Side-chain swaps in a minibinder against a Mangrovimonas DUF4738 domain-containing protein

The target was this sequence from a DUF4738 domain-containing protein of Mangrovimonas: MKYLFQLSILCLAILFFNCDGRERMKKTPKEVLQEHKLLDSFSENIKYFPESYNQVETDTTMASGFRVHILNYTDMNSVVLNEFETDSIVNKHYYRDQITHIEVAKNDELIFEKALDKLELIALFPDNKPEILASQLSGSWLNQEHSTDQKVILELNLCRPESDICLFYNLIVEENGSYQIIEVEPEEII

The starting binder had 64 residues: QKKKYFKFFFFFIQKLKNGGYKFIISIEYYESDKAIEYKILYWYKDKKGDLFKNIKRIRFEKPQ

Predicted structure:
Amino acid sequence: MKYLFQLSILCLAILFFNCDGRERMKKTPKEVLQEHKLLDSFSENIKYFPESYNQVETDTTMASGFRVHILNYTDMNSVVLNEFETDSIVNKHYYRDQITHIEVAKNDELIFEKALDKLELIALFPDNKPEILASQLSGSWLNQEHSTDQKVILELNLCRPESDICLFYNLIVEENGSYQIIEVEPEEII
Amino acid sequence: QKKKYFKFFFFFIQKLKNGGYKFIISIEYYESDKAIEYKILYWYKDKKGDLFKNIKRIRFEKPQ
Repeated sequence: MKYLFQLSILCLAILFFNCDGRERMKKTPKEVLQEHKLLDSFSENIKYFPESYNQVETDTTMASGFRVHILNYTDMNSVVLNEFETDSIVNKHYYRDQITHIEVAKNDELIFEKALDKLELIALFPDNKPEILASQLSGSWLNQEHSTDQKVILELNLCRPESDICLFYNLIVEENGSYQIIEVEPEEII
Repeated sequence: QKKKYFKFFFFFIQKLKNGGYKFIISIEYYESDKAIEYKILYWYKDKKGDLFKNIKRIRFEKPQ
């Protein structure tokens, strides 16, 4: 957030002006070099999207007797880096992946439960590994239009940050609890 | 340690281009020093007449 960065600068300025000046006046050449490294770190514009843990929980009940519970949550240990330079400033934007935890019930009986992350998708589609690693996983969503009385269809997509380059997968859960994950083309559903 | 809570009741019906309907019932907002949370209750009726009850909960944690 632009205002959060501005607030940080204001806080630093306040510390420099309102702080006990003894600490500032005692800086050695080595401390100046350390601050230069810190200033070099500040000449890099580092942002995380999202900054903190987020989650979205959806609970959908269908007349067919299917109930679909989806929890999409931030994987705080998995990022995709988008790096670019603007006039001598390196911008490092880290896009956090999500994990999607899915439960499907039919007539109050749990028939499917799975948590999916990028590592699981790589294991299932090893030929796609480079593209999966370069793309942000954004969770999963119920496809209400194409789900039927016999199956539930969930969509997963992974896109390169700031890009239209994406991979699309469908998770299909049948009423007997069997499932498959397939790669699909975009637009065939539009 | 401020806490904020809002609840908005909507009886909002929107006809969708695919022939379905969306009925937004309520949106709850809760904010604390640790997080901002939303709870959204809505119904979706598709073009076949099938009814989907949807509860969506969103949580944004604040930076430590």

The site centred on a target strand running from Asn54 to Met62, together with a loop around Gln144. The binder's fourth strand lay alongside, its residues 53, 55, 57, 59 and 61 forming backbone hydrogen bonds with target Thr61, Asp59, Glu57, Gln55 and Tyr53, respectively. Every structure and binding outcome here was computed, and none was measured. Each candidate was built on the baseline, meaning the best design so far, and compared with it.

Predicted binding with I55V and R57Q together worsened sharply. Binder Ile55 and Arg57 had paired with the backbone of target Asp59 and Glu57, but this candidate could not be placed reliably. Losing a positive charge beside that acidic stretch may have mattered, although the two swaps were not separated.

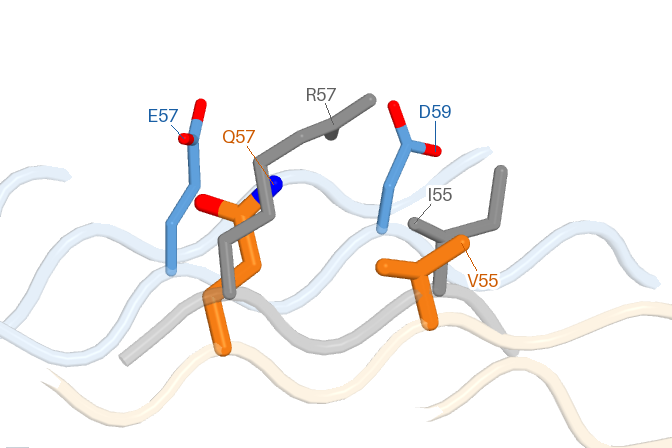
I55V and R57Q overlaid on the earlier pose near target Glu57 and Asp59, with old side chains gray, new ones orange and target residues blue. Each close-up shows one of several predicted models, with close polar atoms joined by dashes; the text counts only contacts that most of the models share.

N54Y was predicted to weaken binding greatly. Binder Asn54 had rested against target Thr60 and hydrogen-bonded to both Thr60 and Gln144, bridging strand and loop. With tyrosine, no convincing complex emerged. The large ring probably could not fit where the small amide had made those bonds.

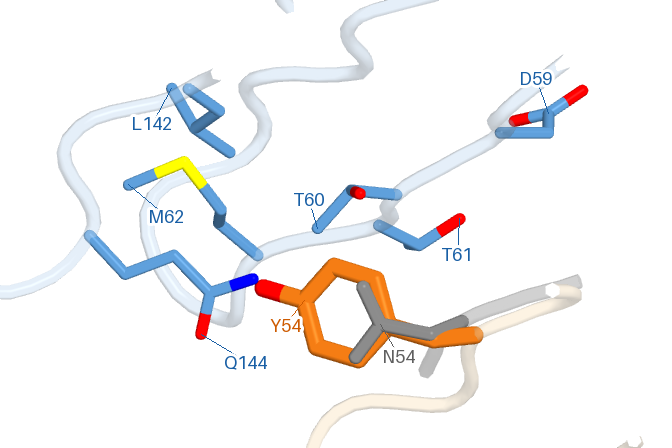
N54Y overlaid on the earlier pose, with target Thr60, Met62, Leu142 and Gln144.

For K62S, the model indicated essentially unaltered binding. This binder loop position only grazed target Ser52 with either side chain, so there was apparently little to lose.

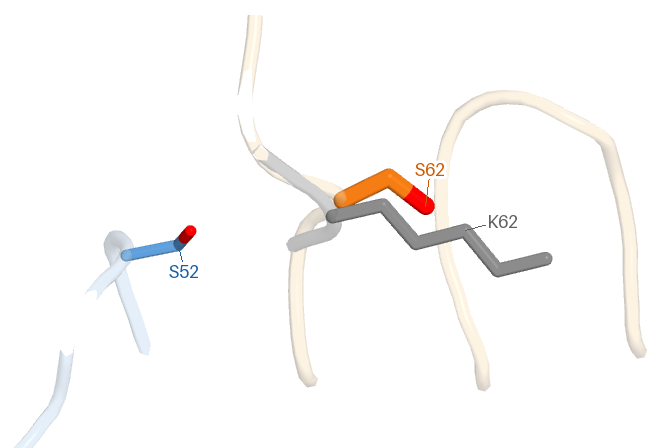
K62S beside target Ser52.

K53L made no real difference to predicted complex formation. Leucine kept the backbone hydrogen bond to target Thr61, a bond that does not involve the side chain.

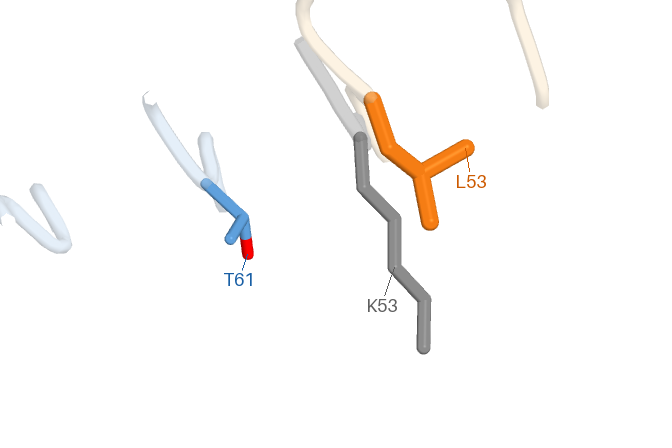
K53L beside target Thr61.

F52T with E61V appeared detrimental to modelled binding. At one end of the binder's fourth strand, Phe52 had nestled against target Thr60, Met62 and Gln144. At the other, Glu61 had paired with target Tyr53 and leaned against it. The candidate had no dependable placement, and shortening either side chain could have removed useful packing.

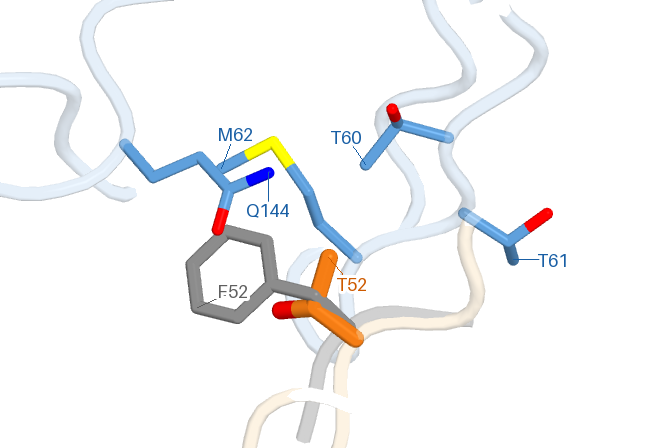
F52T overlaid on the earlier pose, with target Thr60, Thr61, Met62 and Gln144.

Predicted binding with I55L held. Leucine, a hydrophobic residue of the same size as isoleucine, preserved the backbone bond to target Asp59. The starting design remained the baseline.

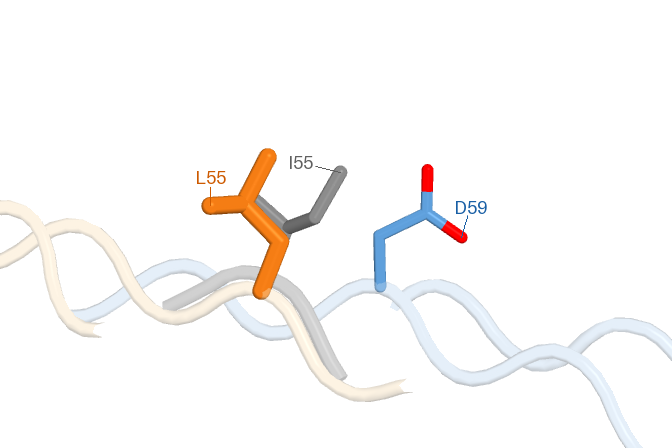
I55L beside target Asp59.

W43Y with K53F was predicted to strengthen binding greatly. Binder position 43, in the third strand, had no persistent target contact before or after, and position 53 kept its backbone bond to target Thr61. The contacts therefore did not explain the gain, and this candidate alone could not assign it to either swap. Both were carried into the new baseline.

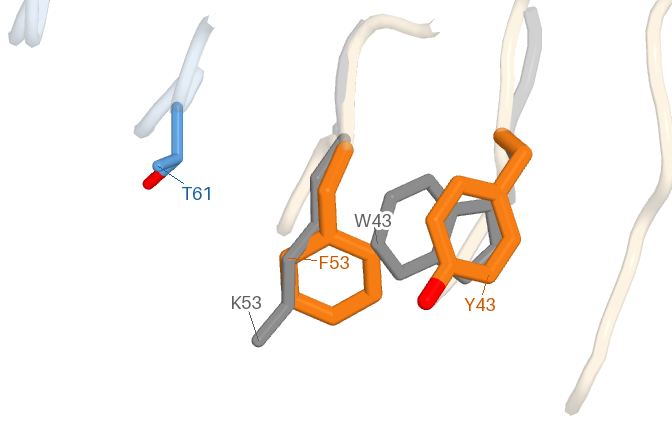
W43Y and K53F with target Thr61, the old binder overlaid on the new pose.

For F52N with E61K, the model indicated severely impaired binding. Binder Phe52 had again been covering target Thr60, Met62 and Gln144, with Glu61 against target Tyr53, and the altered binder found no trustworthy arrangement. Both candidates that changed these positions lost an aromatic ring and a negative charge together, so either loss could have been responsible.

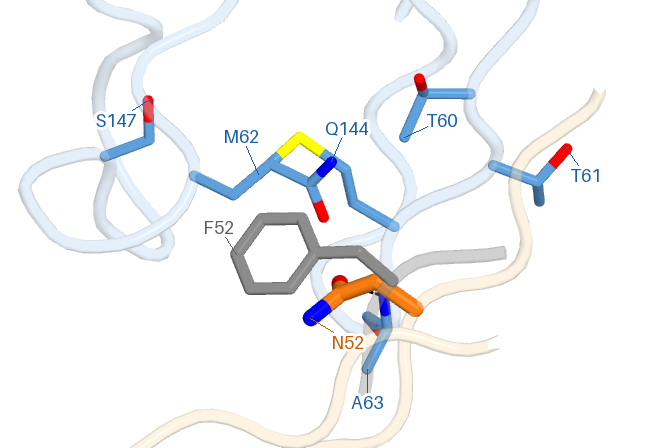
F52N among target Thr60, Met62, Gln144 and Ser147.

R59W brought a large loss in predicted complex formation. Binder Arg59 had lain against target Gln55 while pairing with its backbone, whereas the tryptophan candidate could not be positioned with confidence. A rigid, bulky ring may have suited this spot less than a flexible, positively charged side chain.

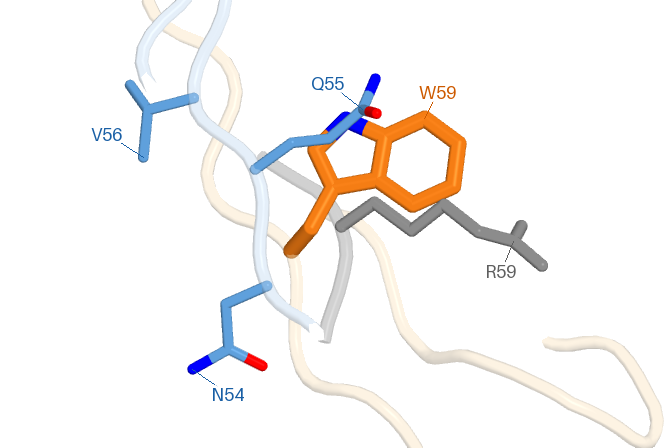
R59W overlaid on the earlier pose, with target Asn54, Gln55 and Val56.

D46N appeared beneficial to modelled binding. Asp46, in the binder's third strand, had only brushed target Gln144 and Glu145. Asn46 hydrogen-bonded to the backbone of both and settled against Glu145, while binder Phe52 gained contact with target Ser147. A likely reason is that asparagine can donate hydrogen bonds, which charged aspartate cannot, and is not repelled by a nearby glutamate. D46N joined the baseline.

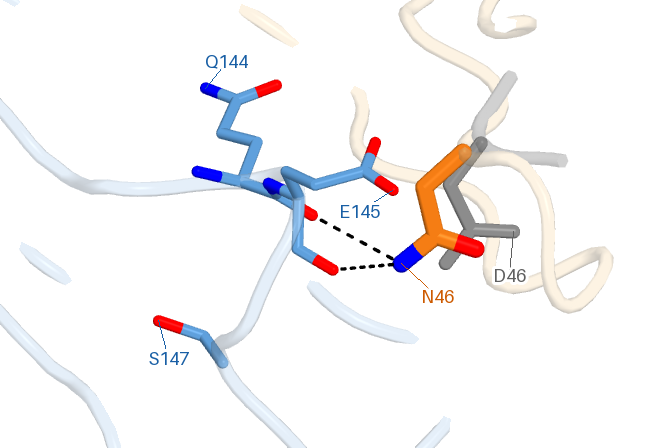
D46N with target Gln144, Glu145 and Ser147.

Computed binding with L51T stayed about level. Both side chains, early in the binder's fourth strand, merely skimmed target Thr61, Met62 and Ala63, suggesting that leucine's hydrophobic bulk added little. The swap was not kept.

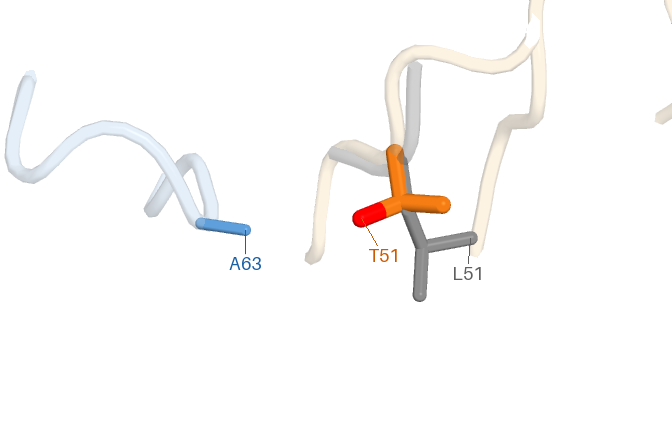
L51T near target Ala63, the old binder overlaid on the new pose.

F53K, which restored the original lysine, was predicted to leave binding roughly unchanged. The backbone bond to target Thr61 persisted, and binder Lys56 picked up a hydrogen bond to the backbone of target Phe16 without evident benefit. This pointed to W43Y as the likelier source of the earlier gain, perhaps through the binder's own fold, though D46N was now present too. The baseline retained Phe53.

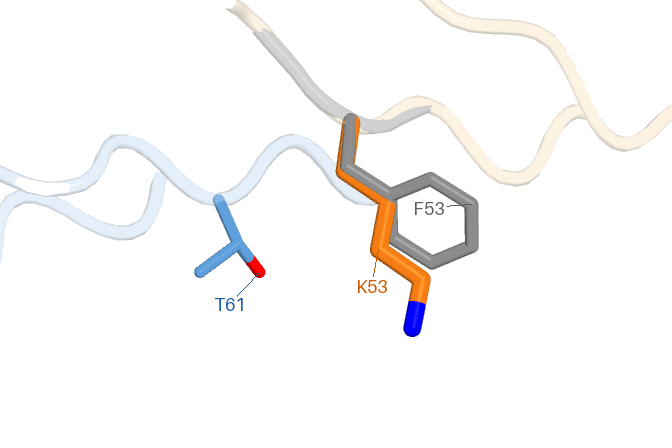
F53K near target Thr61, the old binder overlaid on the new pose.

For F53K with I55T, the model returned much the same binding. Both backbone bonds, to target Thr61 and Asp59, survived. Since binder position 55 had accepted leucine and now threonine, R57Q became the stronger suspect in the first candidate, although valine was never tested alone.

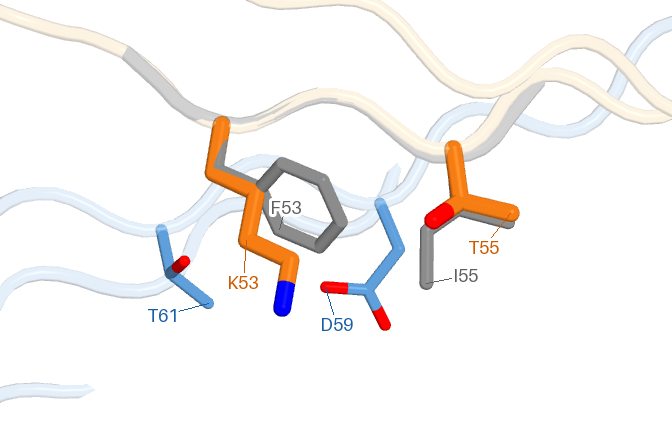
F53K and I55T near target Thr61 and Asp59, the old binder overlaid on the new pose.

F53L had no appreciable effect on predicted complex formation and was not kept. Leucine paired with the backbone of target Thr61 just as phenylalanine and lysine had, consistent with a position that worked mainly through its main chain.

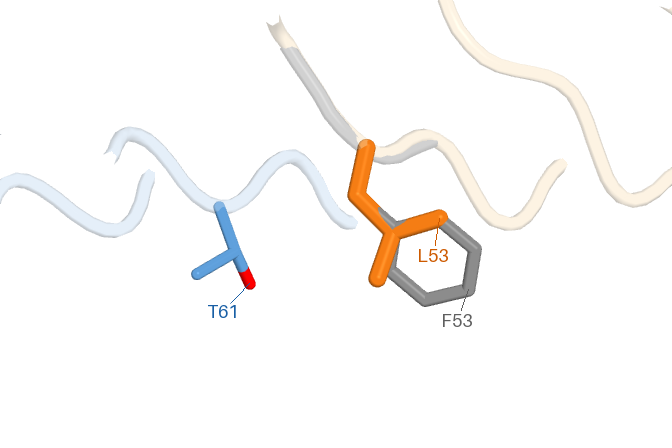
F53L beside target Thr61.

K48N appeared inconsequential for modelled binding. Lys48, in a binder loop, had made glancing contact with target Thr148, and asparagine made no lasting contact at all. That light touch seemed dispensable, and the baseline stood.

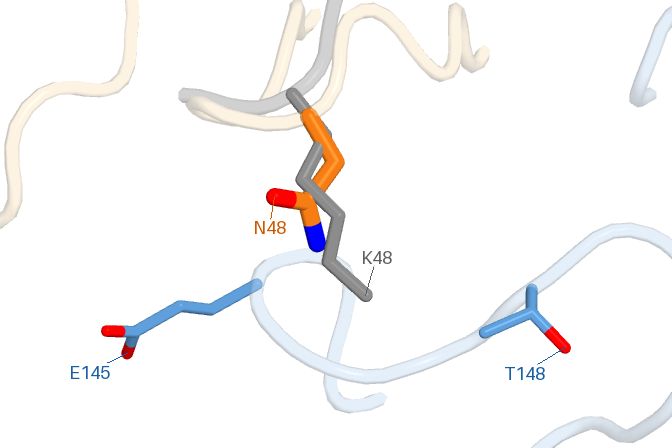
K48N with target Glu145 and Thr148.

The best design overall carried W43Y, D46N and K53F, had a confidently modelled interface, and was predicted to bind far better than the start: QKKKYFKFFFFFIQKLKNGGYKFIISIEYYESDKAIEYKILYYYKNKKGDLFFNIKRIRFEKPQ

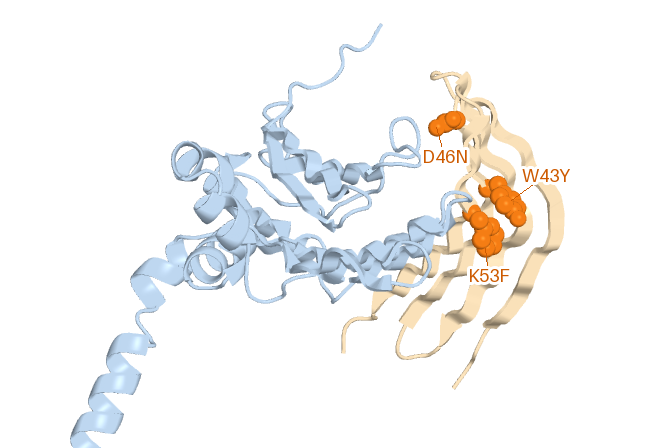
The whole final complex, with the target pale blue, the binder pale orange and the side chains changed by W43Y, D46N and K53F as orange spheres.

Against this target, the predictions favored a binder strand paired backbone to backbone along target Tyr53 to Thr61, supported by side-chain packing. In the best design, binder Lys56 and Ile58 lay against target Val56, and binder Phe60 against target Asn54, though none of these was varied. The clearest preferences along the binder strand were for the small amide of Asn54, linking target Thr60 and Gln144, and the flexible Arg59. A large aromatic at either position was heavily penalized. The predictions also favored keeping aromatic Phe52, positive Arg57 and acidic Glu61, although that evidence came only from paired swaps.

At the target's Gln144 and Glu145 loop, the predictions favored a neutral hydrogen-bond donor over an acid at binder position 46, with binder Tyr44 and Asn18 also touching that loop in the best design. Tyrosine seemed preferable to tryptophan at binder position 43, for reasons the contacts did not reveal. Binder positions 48, 51 and 62 tolerated the swaps tried, position 53 accepted lysine, leucine or phenylalanine, and position 55 accepted isoleucine, leucine or threonine, all with little change in expected binding.